Reading a minibinder interface through its mutants

The target is a putative gamma-glutamylcyclotransferase from Rhodospirillales: MLLFAYGTLLDPDVRSIVLGRPSPDGEGRPALLRGYRRVAVVGEAFPALAEDPAGTVAGRLFPLRNDFERQRVQFFEGYAQTLVESVVECSVAGPVPAFACLGSAGLVLGGEGWDFASWVEAHKPTYLSATAAWMAAWETGLVERALDNWAAHGRGLAQSAAL

The starting design is an 88-residue minibinder: MKKKSNKTPKEQKKVAKELIEMVEEVKEENGGKDKKAKFRLKRRLFFRIFKDLGEDEASKFLLKVHDSKGKFDLDLAKKFLEDWLKEN

Predicted starting complex, target first:
Amino acid sequence: MLLFAYGTLLDPDVRSIVLGRPSPDGEGRPALLRGYRRVAVVGEAFPALAEDPAGTVAGRLFPLRNDFERQRVQFFEGYAQTLVESVVECSVAGPVPAFACLGSAGLVLGGEGWDFASWVEAHKPTYLSATAAWMAAWETGLVERALDNWAAHGRGLAQSAAL
Amino acid sequence: MKKKSNKTPKEQKKVAKELIEMVEEVKEENGGKDKKAKFRLKRRLFFRIFKDLGEDEASKFLLKVHDSKGKFDLDLAKKFLEDWLKEN
């Protein structure tokens, strides 16, 4: 299984906390997702993808070693965006299936692009700490994990919402 | 060491009121029964409270907003934010 990272999961520290293991950049490959544009989200530190038939999103492909890691990524995203299996253009392997966080239900998309370097400078320290606390709460069972079993329901909705 | 917000008390009150509005919106949607919308809201509230009200408040939030069955409860989330406003 492959994950296409285009936002905060491009950061190795955030990605490693979310996956629950070291995930260095060296295990990833450059990749492109067509038909979208990466945009800022009003009031949030993270980006979303807006549909744009002429658009292309530059990101990276990382391995998901098992379905548990895929579930951790979906919990991290909190259904603000839904993991959908899509075709992504790997720089080495060409077109491959990968999970991408698509959809924007309940988000107000900005007109401007989202910039990773600006996020690292302005938002990463707090976002990283919040991510660590969020993933630790999932691991301790202090929060409902009903969404861990949603994959069958969520995949249907996310595929339909891939507008 | 727990992180504290960099916002002023006035800015924090504005954030808390905005978060209450988000809770009300989800309560009105499908009678507050959309599990995906509720989980999405819980995550957004947690990250916003952590950032803008502080790490201690975010930890308290998670402890206080689940019902006796461990389910995220929209009325408890609203009460948490209203109680915070009364204390601050």

The binder lays its second helix across a site formed by target residues F75 to A80 and T126 to W134, with loops around E44, G106 and V143 nearby. All structures and outcomes here are computed, and none has been checked by experiment. Each mutant is compared with the incumbent, the best design so far, and substitutions always refer to the binder.

Q: What does F47P do in the second helix?

A: The model makes this mutant far less likely to bind and cannot place it reliably. F47 lies against target Y127, A130, T131 and W134. Proline removes that broad ring and probably disturbs the helix too.

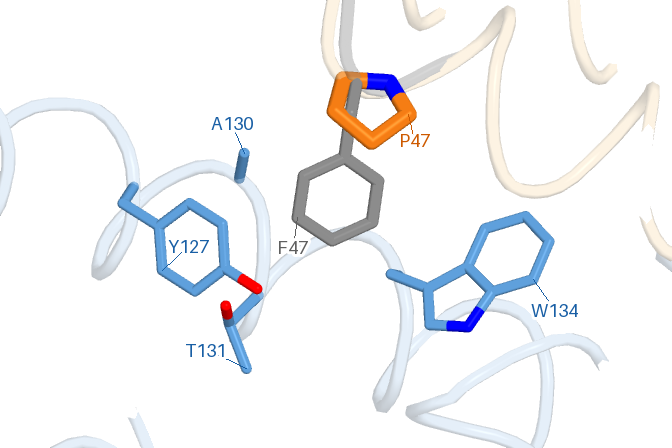
F47P laid onto the earlier pose near target Y127, A130, T131 and W134, with the old side chain gray, the new one orange and target residues blue. Here and below, any dashes link polar atoms that lie close in one sampled model; the discussion ignores those that don't recur across predictions.

Q: How does R43E fare, one turn away?

A: Binding becomes far less likely, by the model, and the pose is uncertain. R43 hydrogen-bonds to target Y127 and the backbone of F76, and touches E77, G78 and W134. Glutamate cannot donate those bonds and may be repelled by E77.

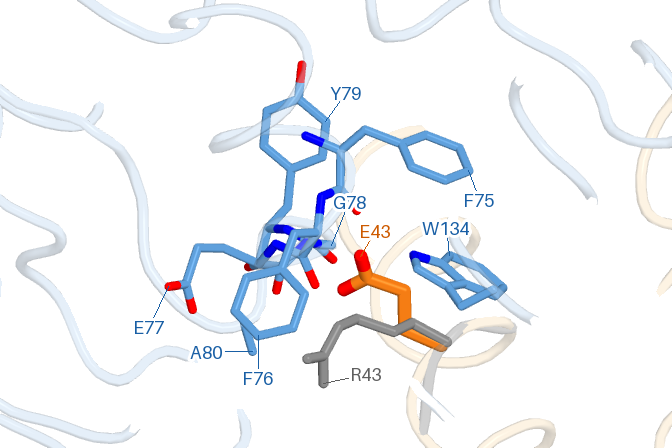
R43E laid onto the earlier pose near target F76, E77, G78 and W134.

Q: And K42A, next door?

A: The predicted chance of binding is about the same, so the starting design stays. K42 rests on target W134, which alanine only grazes. The lysine apparently contributes little.

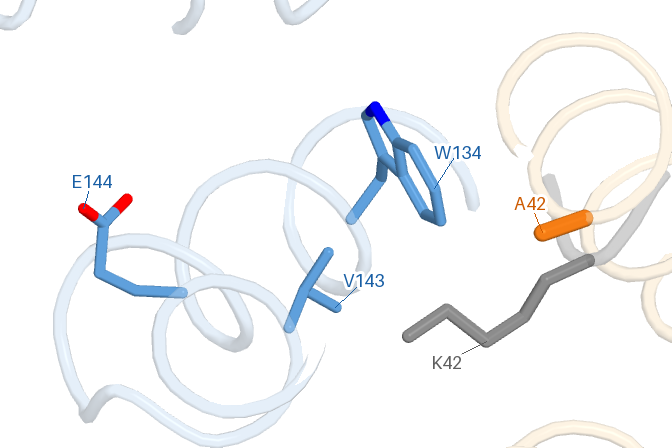
K42A with target W134, V143 and E144.

Q: What comes of adding a hydroxyl with F50Y?

A: By the model, the mutant is less likely to bind. Tyrosine keeps the phenylalanine's contacts with target T126, S129 and A130 and adds A133, while binder K3 loses target S129. The hydroxyl may be awkward to accommodate, though the contacts give no clear cause.

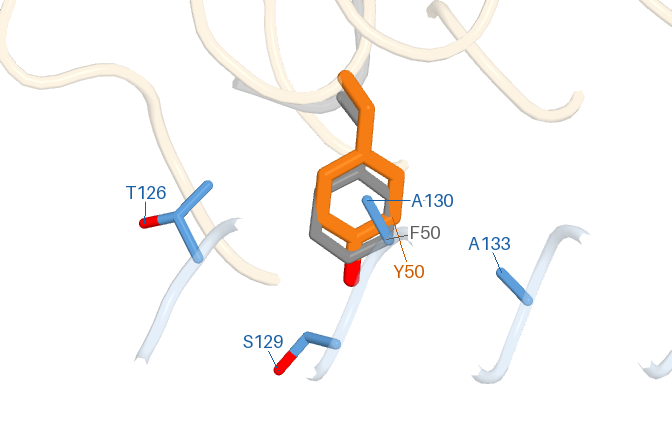
F50Y with target T126, S129, A130 and A133.

Q: What happens with K42Q?

A: This mutant is more likely to bind, by the model, and becomes the incumbent. Glutamine keeps target W134 and also reaches V143, while binder L62 picks up target L142. Since alanine brought no gain, the benefit plausibly comes from a neutral side chain long enough to reach both surfaces.

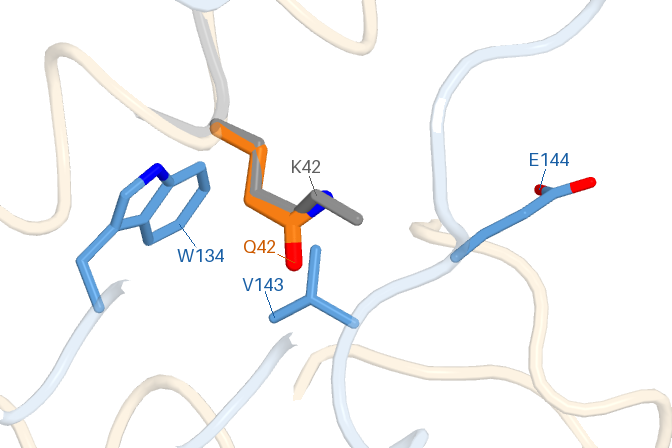
K42Q with target W134, V143 and E144.

Q: With Q42 in place, what does F46H do?

A: The model rates it far less likely to bind. Histidine touches target A133 and W134 as phenylalanine does, but a polar ring probably suits this greasy patch poorly. Binder R40 and R43 also lose contacts at target G78 and Y79, although binder H66 gains a hydrogen bond to target L142's backbone.

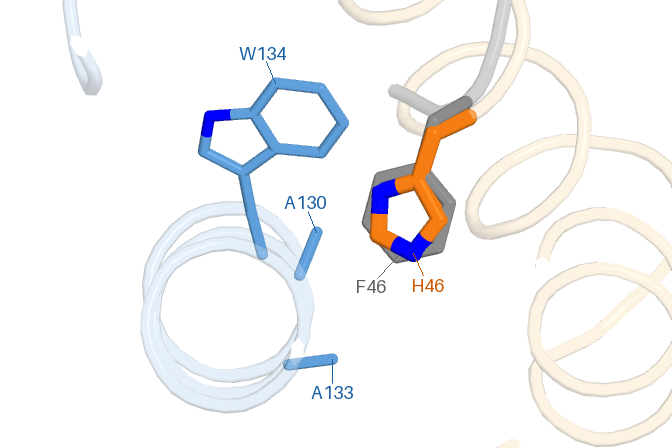
F46H with target A130, A133 and W134.

Q: How does R44A compare?

A: It is predicted to be less likely to bind. Binder R44 forms a salt bridge with target E44 and a hydrogen bond to the backbone of target G106. Alanine can make neither, and binder R40 also loses target A105.

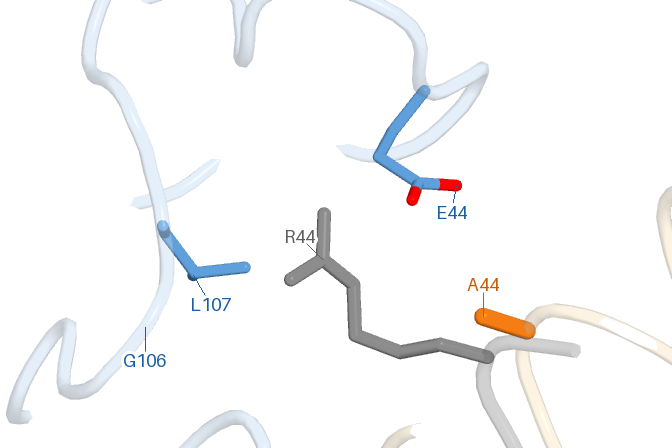
R44A with target E44, G106 and L107.

Q: What about F46L?

A: The modelled likelihood of binding falls. Leucine keeps target W134 but misses A133, and binder F50 and K51 lose target T126, though binder R48 newly reaches target G43 and E44. Leucine costs less than histidine, suggesting that position 46 needs hydrophobicity first and a ring's breadth second.

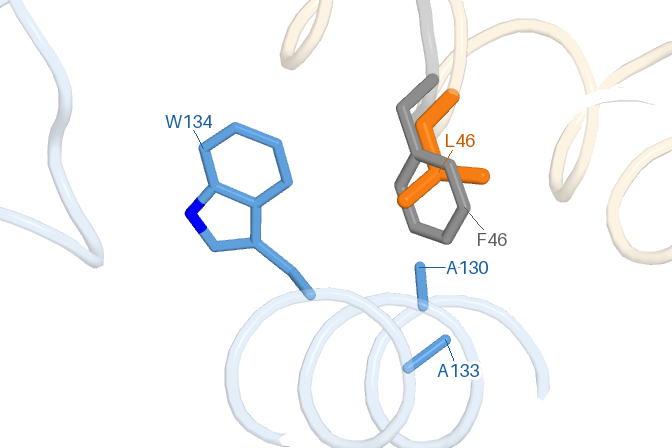
F46L with target A130, A133 and W134.

Q: How does leucine do one turn along, in F50L?

A: This mutant is far less likely to bind, by the model, which finds no dependable placement for it. A short, branched side chain may fail to cover target T126, S129 and A130 as the flat ring does.

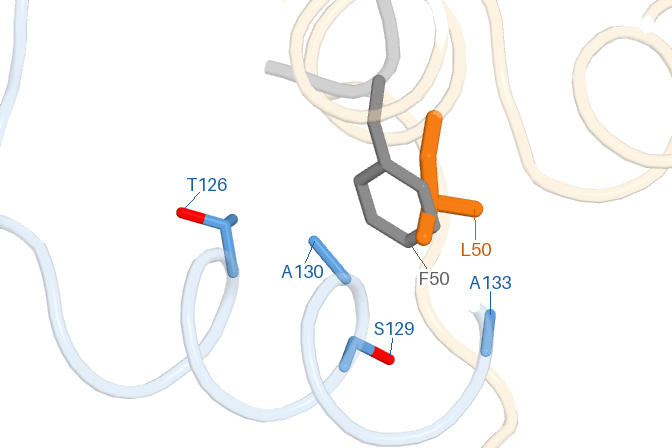
F50L with target T126, S129, A130 and A133.

Q: And methionine, in F50M?

A: The model judges it less likely to bind. Methionine holds target S129 and A130 but loses T126. Binder K51 and L62 also lose contacts, and R40 a backbone hydrogen bond, while R48 gains target G43 and E44. A flexible chain seems only a partial stand-in for the ring.

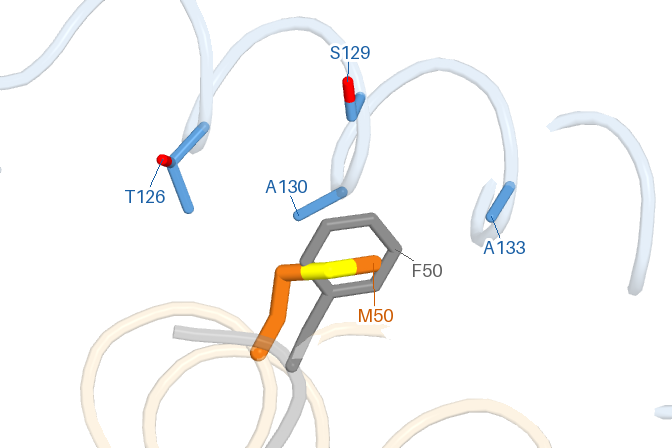
F50M with target T126, S129, A130 and A133.

Q: What does F39T do earlier in the helix?

A: It leaves the design far less likely to bind, by the model. F39 nestles among target F75, G78, Y79, W134 and V143, whereas threonine merely brushes G78. A small polar residue presumably leaves this largely aromatic hollow unfilled.

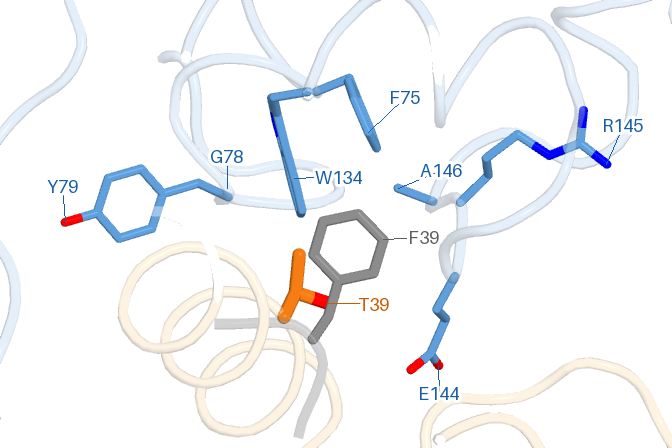
F39T with target F75, G78, Y79 and W134.

Q: What about F39P at the same position?

A: In the model, binding is less likely. Of the phenylalanine's partners, proline keeps only target Y79, and the binder shifts on the site. The contacts do not explain why this costs less than threonine.

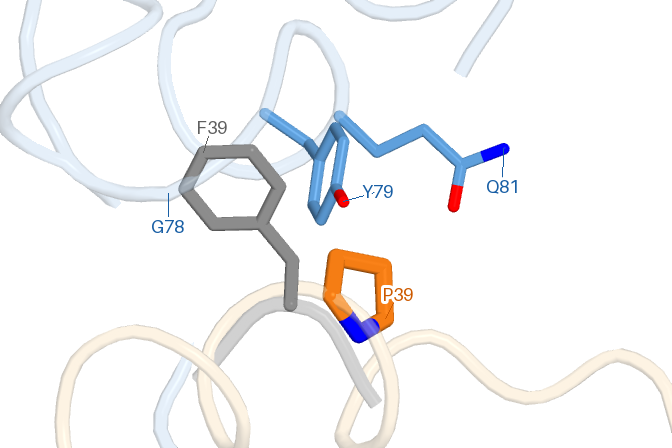
F39P with target G78, Y79 and Q81, the old binder laid onto the new pose.

Q: What follows from V15S/R43H, in the first and second helices?

A: The double mutant is more likely to bind, by the model, and takes over as incumbent, keeping Q42. Position 15 has no lasting target contact before or after. H43 keeps the hydrogen bond to target F76's backbone and the contacts with E77, G78 and W134, but drops the bond to Y127. Binder R48 gains a salt bridge with target E44, while binder R40 and K51 each lose a contact. Histidine can donate a hydrogen bond where glutamate cannot, which may be why it fits, but neither substitution can be credited alone.

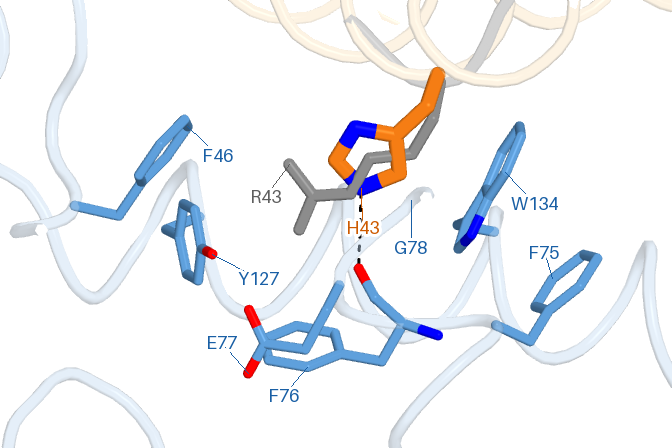
R43H with target F76, E77, G78, Y127 and W134.

Q: How does F39H/Q42Y fare against this incumbent?

A: It is less likely to bind, by the model. The pose shifts, with H39 keeping target Y79 and hydrogen-bonding to L147's backbone but leaving F75, G78, W134 and W150. Y42 keeps target V143 and trades W134 for A146 and L147. Withdrawal from W134 may be the cost, though the two substitutions cannot be separated.

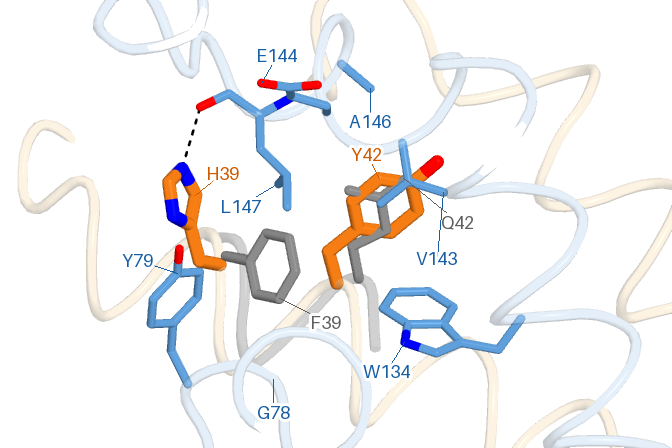
F39H/Q42Y with target Y79, W134, V143, A146 and L147.

Q: What is the effect of R40A?

A: The model sees about the same chance of binding, and the incumbent stays. Alanine keeps target A80 and loses Y79 and A105, while its backbone hydrogen-bonds to G78 and binder R44 gains target L107. This arginine's side chain appears dispensable.

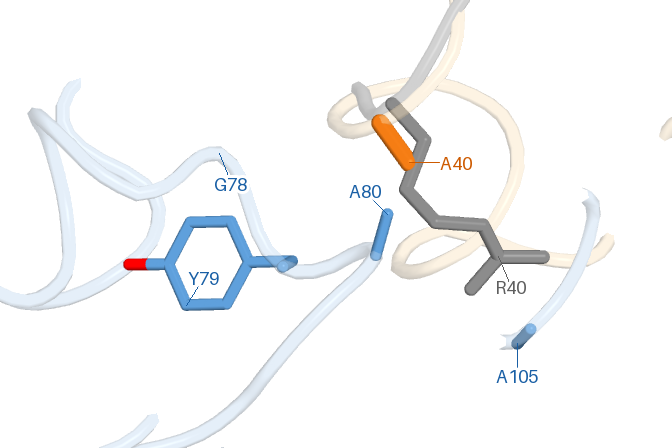
R40A with target G78, Y79, A80 and A105.

Q: What does K3I do near the binder's N-terminus?

A: The mutant is about as likely to bind as the incumbent, by the model, and is not kept. K3 touches target S129, while isoleucine only skims T126 and S129. This loop contact seems peripheral.

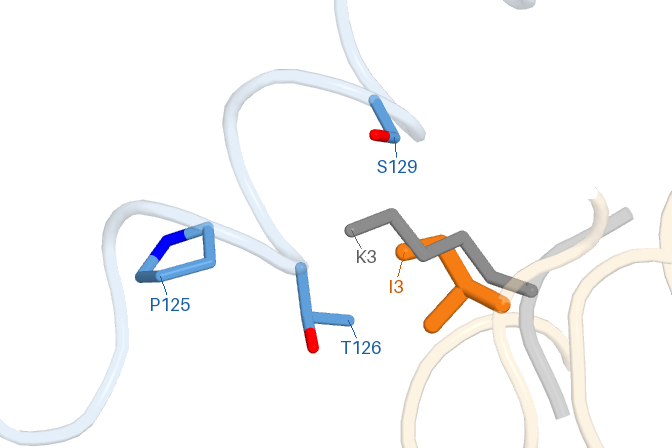
K3I with target P125, T126 and S129.

Q: And N30Y, in the loop before the second helix?

A: The predicted likelihood of binding is essentially unchanged, so the incumbent remains. Neither residue makes lasting contact with the target, leaving the added ring no evident partner.

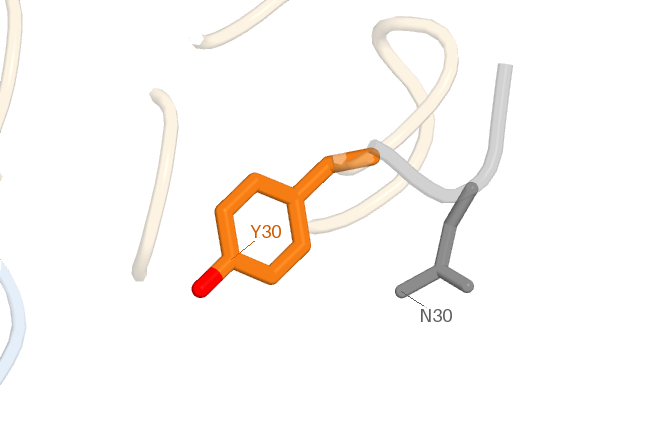
N30Y, with no target residue close enough to draw.

Q: What happens with F50E?

A: By the model it is far less likely to bind, with no trustworthy pose. Glutamate replaces the ring lying on target T126, S129 and A130 with a charge that probably resists burial there.

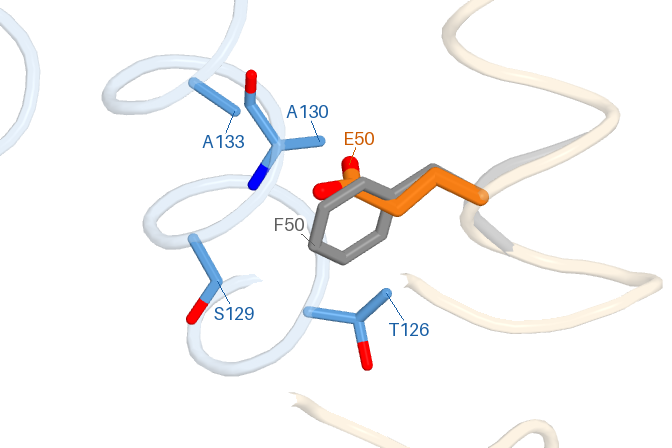
F50E laid onto the earlier pose near target T126, S129, A130 and A133.

The best design overall is V15S/K42Q/R43H, which the model rates far more likely to bind than the start, with a confidently predicted interface: MKKKSNKTPKEQKKSAKELIEMVEEVKEENGGKDKKAKFRLQHRLFFRIFKDLGEDEASKFLLKVHDSKGKFDLDLAKKFLEDWLKEN

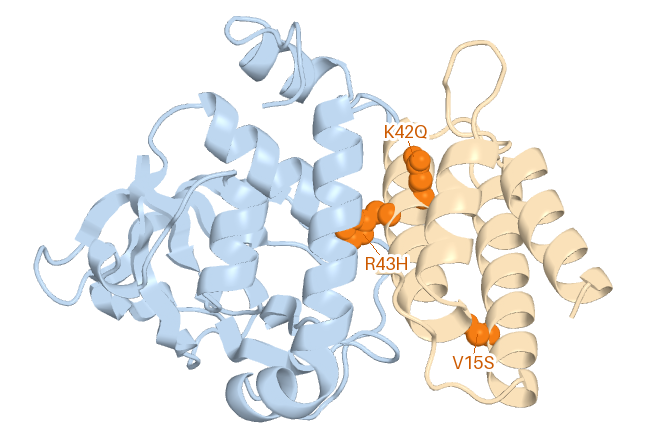
The final complex, with the target pale blue, the binder pale orange and the changed side chains as orange spheres.

For this target, the predictions favor a helix carrying a stripe of phenylalanines. Binder F39 fills the hollow by target F75, Y79 and W134, F46 and F47 cover the surface from Y127 to W134, and F50 lies on T126, S129 and A130. Every mutant replacing one of them is predicted to do worse, even with tyrosine at 50, although 47 was tested only with proline.

Around that stripe, the predictions favor glutamine at binder position 42, spanning target W134 and V143, a hydrogen-bond donor at 43 for target F76's backbone (histidine, tested only alongside S15), and arginine at 44 facing target E44. Binder positions 3, 30 and 40 tolerate the substitutions tried. They argue against acidic residues at 43 or 50, proline at 39 or 47, and smaller or more polar replacements for the rings.